Q: The target is a bacterial LD-carboxypeptidase: MLLPKSLKYGDTIGIYSPSSPVTYTSPKRFERAKSYLQQKGFHILEGSLTGRYDFYRSGSIQERAEELNVLIRNPNISCIMSTIGGMNSNSILPYIDYDAFLKNPKIMIGYSDATALLLAIYAKTGIPTFYGPALVPSFGEFEPFVDCTYKYFAEALLHDHSL

The starting design is a 73-residue minibinder: SRERRERARRIRERYVRATVRLIREGRYDAAGRVARRLDRHIRRTLAIDEGIVVKIKGGRIVPPPLLERALAS

Predicted complex (target, then binder):
Amino acid sequence: MLLPKSLKYGDTIGIYSPSSPVTYTSPKRFERAKSYLQQKGFHILEGSLTGRYDFYRSGSIQERAEELNVLIRNPNISCIMSTIGGMNSNSILPYIDYDAFLKNPKIMIGYSDATALLLAIYAKTGIPTFYGPALVPSFGEFEPFVDCTYKYFAEALLHDHSL
Amino acid sequence: SRERRERARRIRERYVRATVRLIREGRYDAAGRVARRLDRHIRRTLAIDEGIVVKIKGGRIVPPPLLERALAS
Repeated sequence: MLLPKSLKYGDTIGIYSPSSPVTYTSPKRFERAKSYLQQKGFHILEGSLTGRYDFYRSGSIQERAEELNVLIRNPNISCIMSTIGGMNSNSILPYIDYDAFLKNPKIMIGYSDATALLLAIYAKTGIPTFYGPALVPSFGEFEPFVDCTYKYFAEALLHDHSL
Repeated sequence: SRERRERARRIRERYVRATVRLIREGRYDAAGRVARRLDRHIRRTLAIDEGIVVKIKGGRIVPPPLLERALAS
């Protein structure tokens, strides 16, 4: 069974919006979260729906699935992190490129509504996934909460060994 | 207490297995509903704050050592 490699400083975290358009509706919190992780030594690659709005969603089912699939297929991304959850993540489950994830495993992390995506990747590939912080609600917090979040994030993902 | 943590772990494992089964059967709406229940259960029984990280592996949820030490105290 393939395992995702541990996260290292200088690695790229890809962000995607599987449900709610939080990067549009909460731009200050989004920028704070992005800046926090950049200051910790990571690059952020924004998924195609970042900053966009389609009513109560970030985009159509097809657009949301393709945003995630582009990140899955990108060999230069070490970690895929959801921007937030919502009520719509389960709608993209049939369209995820599970074969691409199996071929190039990477850290998949999120919580709330995104939990369905974590379990789907695990169910279809056997590769471990991570219930943990989402970009905006977790890393968009202020001290001391954001630092506590980062402590657990770093402890879990920044080891020298395969996860 | 140890007994409470073990009961919570068994419940998490049941939610993981149910969601995985539903996904493999293509029952994605039902899988989404069970996954949301798992999310709420994890937050209630494992989270010290909203930022915890736990691994989904081998049909179960695996807490990191830092969290295990915090829960034991």

Where do they meet?

A: Two binder helices cover the target's helical surface around Ala116, Leu119 and Ala123, while a binder strand pairs with target Thr129 and Tyr131. All structures and binding changes here are computed predictions, not observations.

Q: The first trial changes binder isoleucine 42 to valine and arginine 43 to phenylalanine. They rest against target Tyr131 and Tyr111, respectively. What happens?

A: The pair is predicted to destabilize the complex greatly. Val42 still meets Tyr131, but Phe43 leaves Tyr111 and only grazes Tyr131. Poorer packing may be responsible, through either replacement.

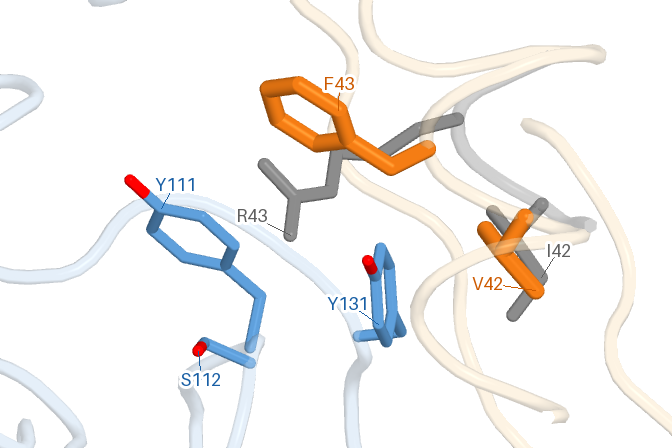
Isoleucine 42 to valine and arginine 43 to phenylalanine near target Tyr111, Ser112 and Tyr131, with old side chains gray, new ones orange and target residues blue. Each close-up shows one of several predicted models, with close polar atoms joined by dashes; the discussion ignores those that don't recur across predictions.

Q: What about lysine 57 to isoleucine with leucine 66 to methionine? The lysine touches target Pro128, the leucine Tyr152 and Glu155.

A: Predicted affinity is about unchanged. The binder shifts, seating Ile57 against target Leu118, Leu119 and Tyr122, while Met66 has no steady partner and binder Val53 loses packing. Gains and losses may cancel.

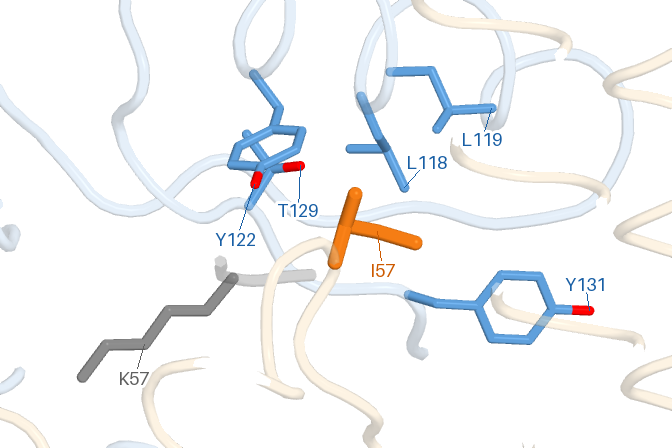
Lysine 57 to isoleucine near target Leu118, Leu119 and Tyr122, with the old binder overlaid on the new pose.

Q: Arginine 36 forms a salt bridge with target Asp113, and isoleucine 52 leans on target Tyr152. Suppose we change arginine 36 to serine and isoleucine 52 to aspartate?

A: That is predicted to be tolerated, without gain. The pose moves and neither new residue holds a contact, suggesting both old interactions are dispensable.

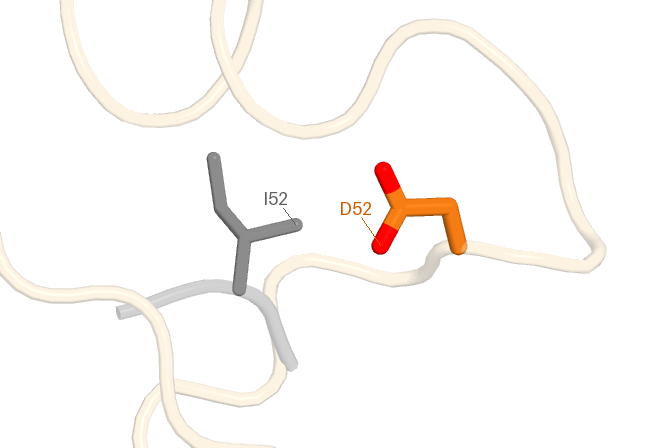
Isoleucine 52 to aspartate, with the old binder overlaid on the new pose and no target residue near enough to show.

Q: And arginine 36 to alanine, at that same bridge, with leucine 67 to histidine, where the leucine has no steady contact?

A: Affinity is expected to stay similar. Neither new residue engages the target. The bridge again seems to add little, perhaps because water competes for its charges.

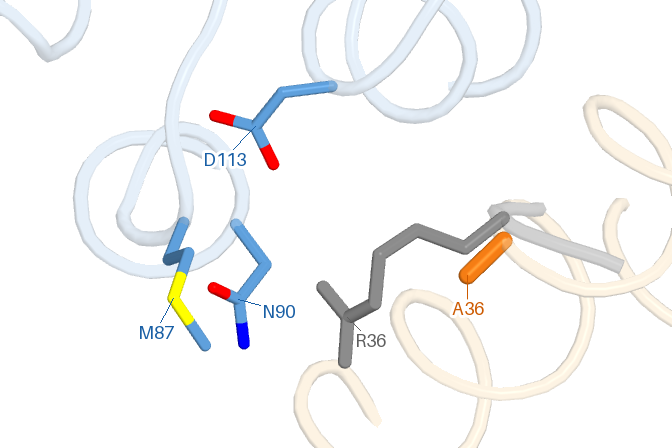
Arginine 36 to alanine near target Met87, Asn90 and Asp113.

Q: How do lysine 55 to arginine and leucine 66 to glutamate fare? The lysine lies against target Pro128 and Phe130, the leucine against Tyr152 and Glu155.

A: They are expected to enhance affinity, and both enter the working design. Arg55 keeps Phe130 and hydrogen bonds to the target's Ser162 backbone, while binder Leu38 gains target Leu119. Those contacts may outweigh Glu66 approaching the like-charged target Glu155, though neither replacement is tested alone.

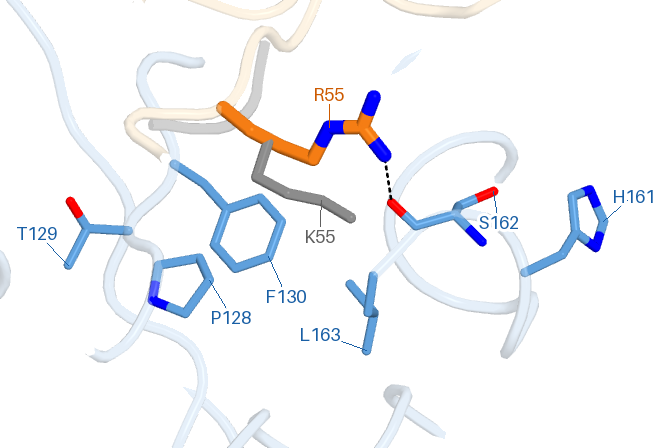
Lysine 55 to arginine near target Phe130, Ser162 and Leu163.

Q: Next come glutamate 50 to proline and proline 64 to serine, both in loops. The glutamate sits near the target's negative Glu141, and the proline has no steady partner.

A: This trial is predicted to be damaging. Pro50 removes the like-charge pairing but only brushes target Pro133 and Ser138, Ser64 makes no contact, and binder Leu38 loses target Leu119. Giving up Pro64 might loosen its loop.

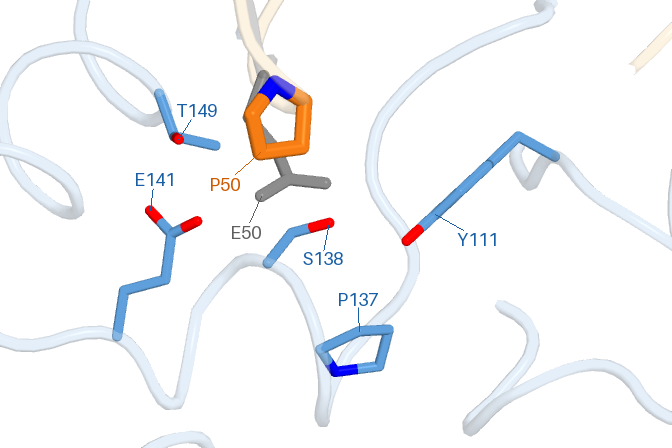
Glutamate 50 to proline near target Ser138, Glu141 and Thr149.

Q: What if glutamate 50 to proline, beside target Glu141, comes with valine 54 to leucine? That valine packs and shares a backbone hydrogen bond with target Tyr131.

A: This combination is predicted to stabilize the complex and becomes the working design. Leu54 keeps both interactions, and Pro50 lightly touches target Thr149. Relieved repulsion or a fuller fit against Tyr131 could help. Since Pro50 appears in opposite outcomes, its partner replacement seems to matter.

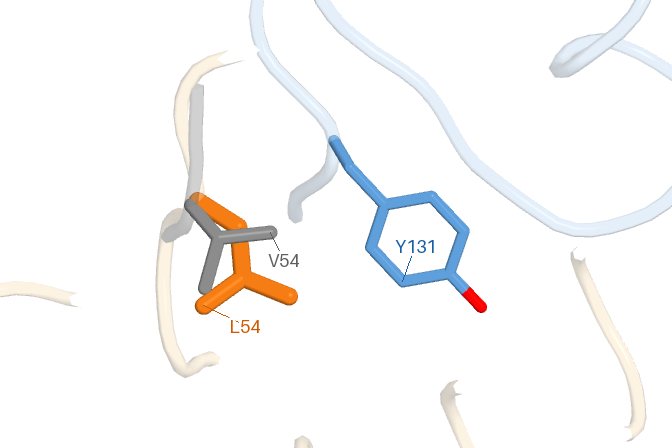
Valine 54 to leucine beside target Tyr131.

Q: Now take valine 53 to arginine and arginine 55 to phenylalanine. The valine nestles among target Ile109, Phe130 and Ala156, while the arginine now touches Phe130 and Leu163.

A: The replacements are expected to reduce affinity. Phe55 keeps Phe130, but Arg53 leaves the hydrophobic patch, the pose shifts, and binder Asp49 and Ile52 lose target Tyr152. A long, charged side chain probably suits that patch poorly.

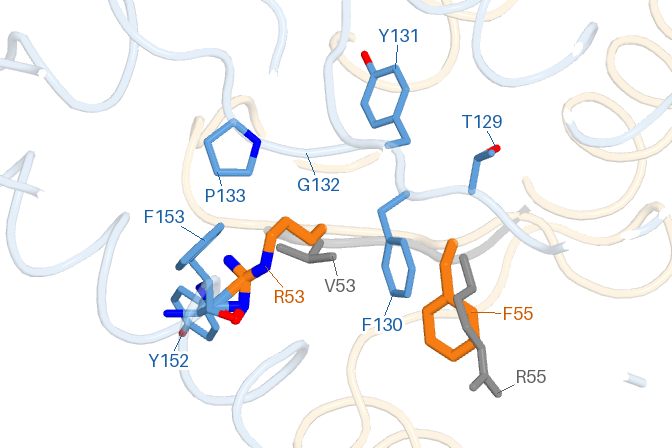
Valine 53 to arginine and arginine 55 to phenylalanine near target Phe130, Pro133 and Tyr152.

Q: How about glycine 51 to alanine and alanine 70 to lysine? The glycine skims target Pro133, Thr149, Tyr152 and Phe153, and the alanine has no steady contact.

A: The prediction is a destabilized complex. Ala51 packs against target Cys148, Thr149 and Tyr152, and Lys70 bridges to Glu155, though near the positive Lys151. Meanwhile, binder Ile52 loses target Tyr152 and Val53 loses Ile109, so the added methyl may disturb the loop.

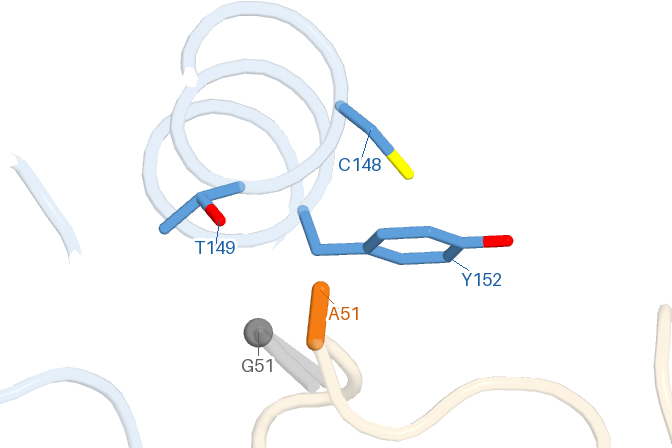
Glycine 51 to alanine near target Cys148, Thr149 and Tyr152.

Q: Valine 20 touches target Tyr122 and Ala123, and lysine 57 touches Pro128. What comes of valine 20 to alanine with lysine 57 to serine?

A: Both together are predicted to be tolerated, leaving the working design as it is. Ala20 retains Ala123 and Ser57 retains Pro128, so small side chains apparently suffice.

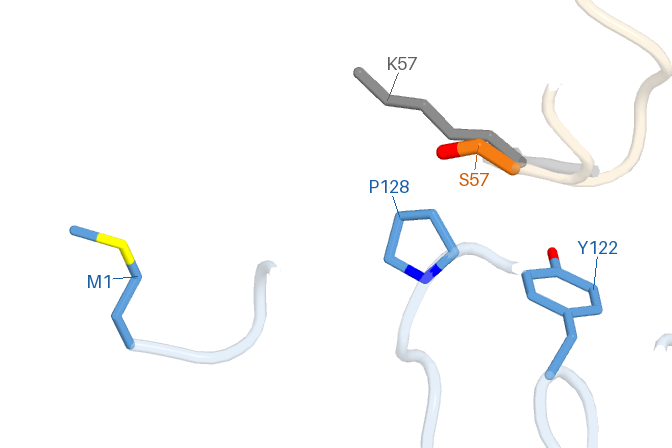
Lysine 57 to serine near target Met1, Tyr122 and Pro128.

Q: And aspartate 29 to glutamate with glycine 59 to lysine? The aspartate hydrogen bonds to target Asn90, and the glycine's backbone to Tyr122.

A: Affinity is expected to fall. Both bonds disappear, with Glu29 merely grazing Asn90. Glutamate may be too long, and the loop may need a backbone shape that glycine adopts most easily.

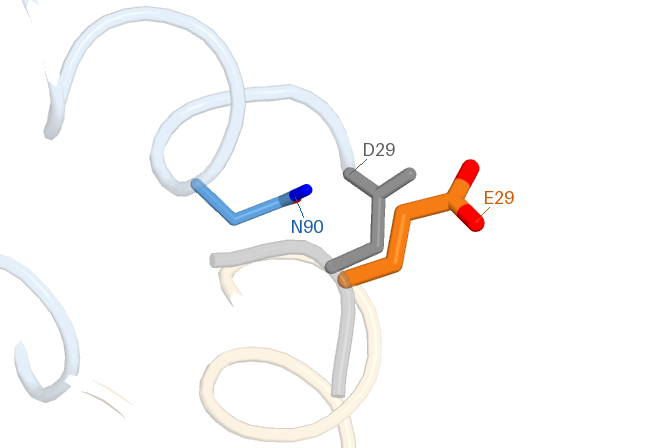
Aspartate 29 to glutamate beside target Asn90.

Q: Consider alanine 35 to serine and glutamate 66 to aspartate. The alanine sits against target Thr115 and Ala116, while the glutamate now has no steady partner.

A: The predicted effect is neutral. Ser35 keeps both contacts, probably because it is nearly as small, and Asp66 stays unengaged.

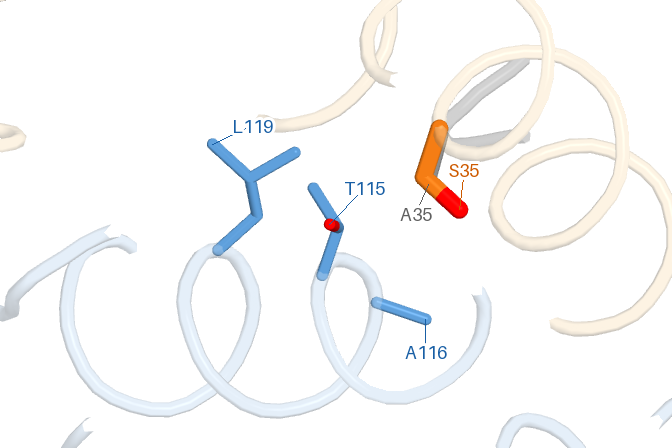
Alanine 35 to serine near target Thr115, Ala116 and Leu119.

Q: What follows from isoleucine 23 to tryptophan and valine 53 to threonine? The isoleucine contacts target Leu119, Ala120, Ala123 and Lys124, the valine Ile109, Phe130 and Ala156.

A: They are predicted to be severely damaging. Trp23 reaches target Leu93 and hydrogen bonds to Tyr98 but loses Leu119, and binder Arg24 loses its bond to the target's Ala123 backbone. Thr53 loses target Ile109. The large ring may displace the helix, and threonine brings a hydroxyl into a hydrophobic patch; either could contribute.

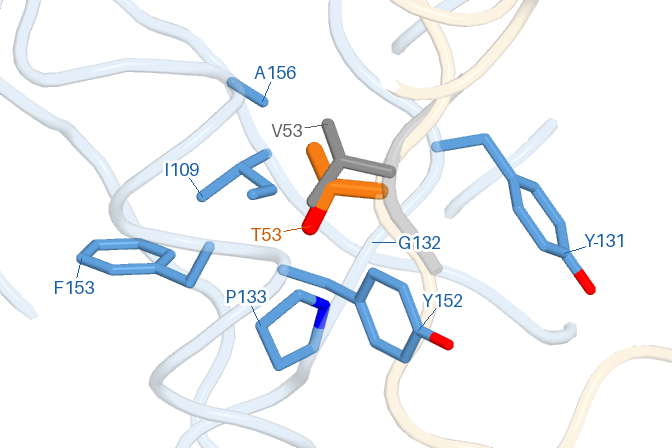
Valine 53 to threonine near target Ile109, Phe153 and Ala156.

Q: Then aspartate 29 to asparagine and glycine 32 to alanine? The aspartate bonds to target Asn90, and the glycine lightly touches Asn90 and Ala116.

A: Little change in affinity is expected. Asn29 preserves the bond and Ala32 packs against Asn90. Length seems more important than charge at binder position 29.

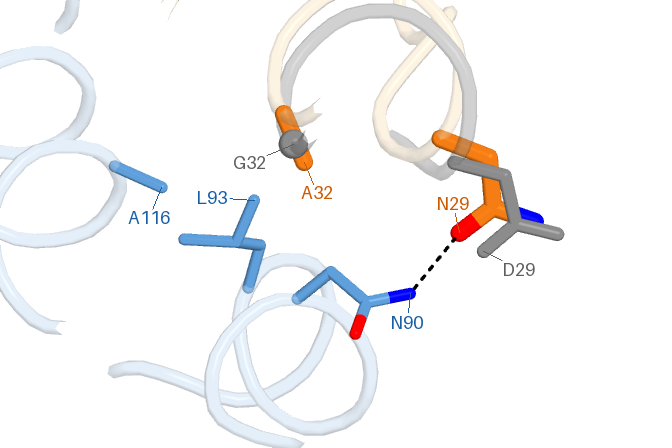
Aspartate 29 to asparagine and glycine 32 to alanine near target Asn90, Leu93 and Ala116.

Q: What of arginine 43 to alanine and arginine 55 to lysine? The former rests on target Tyr111, the latter on Phe130 and Leu163.

A: The complex is predicted to be about as stable. Ala43 gives up Tyr111, while Lys55 keeps Phe130 and bonds to the target's Leu163 backbone. So losing Tyr111 probably does not explain the first trial, and arginine seems inessential at binder position 55.

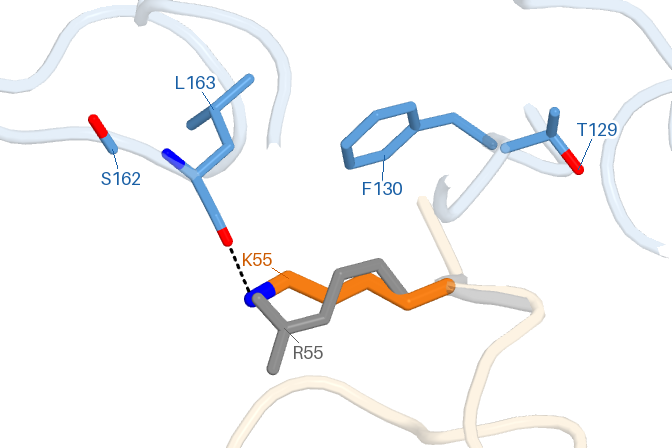
Arginine 55 to lysine near target Phe130, Ser162 and Leu163.

Q: Tyrosine 28 covers target Leu93 and Pro94. Isoleucine 56 packs against target Leu118, Leu119 and Tyr122 and pairs with the Thr129 backbone. What about tyrosine 28 to phenylalanine with isoleucine 56 to leucine?

A: These are expected to reduce affinity sharply. Phe28 keeps its contacts, Leu56 trades Tyr122 for packing on Thr129 and Tyr131, and binder Asp49 loses target Tyr152. Isoleucine's branching may suit the strand better, but the contacts do not fully explain so large a drop.

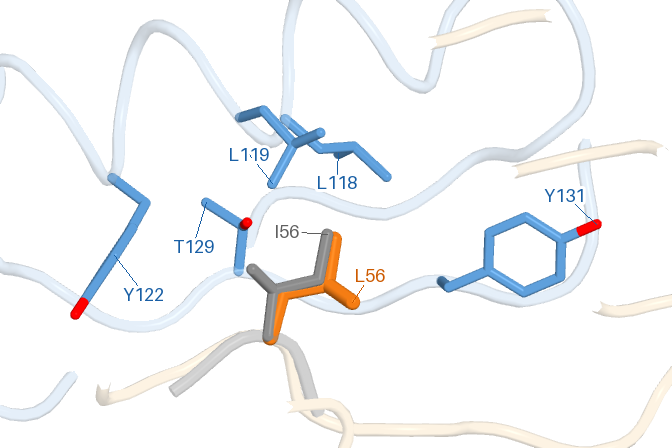
Isoleucine 56 to leucine near target Leu118, Leu119, Tyr122 and Tyr131.

Q: Which design is best overall?

A: The one carrying glutamate 50 to proline, valine 54 to leucine, lysine 55 to arginine and leucine 66 to glutamate. It is predicted to bind far better than the start, with a confidently modelled interface: SRERRERARRIRERYVRATVRLIREGRYDAAGRVARRLDRHIRRTLAIDPGIVLRIKGGRIVPPPELERALAS

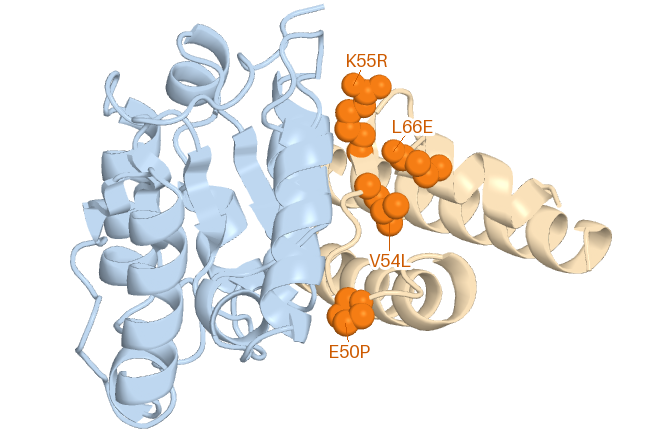
The final complex, with the target pale blue, the binder pale orange and side chains differing from the start as orange spheres.

Q: What does this target want from a binder?

A: The predictions favor a strand paired with target Thr129 and Tyr131, flanked by closely fitting hydrophobic side chains. On the binder, that means Val53 against target Ile109, Phe130 and Ala156, Leu54 and Ile42 against Tyr131, and Ile56 and Ile23 around Leu119. They also favor keeping binder Tyr28, arginine or lysine at 55, a small residue at 35, aspartate or asparagine at 29, and glycines at 51 and 59. Binder positions 36, 57 and 66 look permissive.

Because replacements come in pairs, the cautions are tentative: avoid polar or charged residues at binder position 53, bulk at 23 or 43, leucine at 56, and new contacts that cost established packing.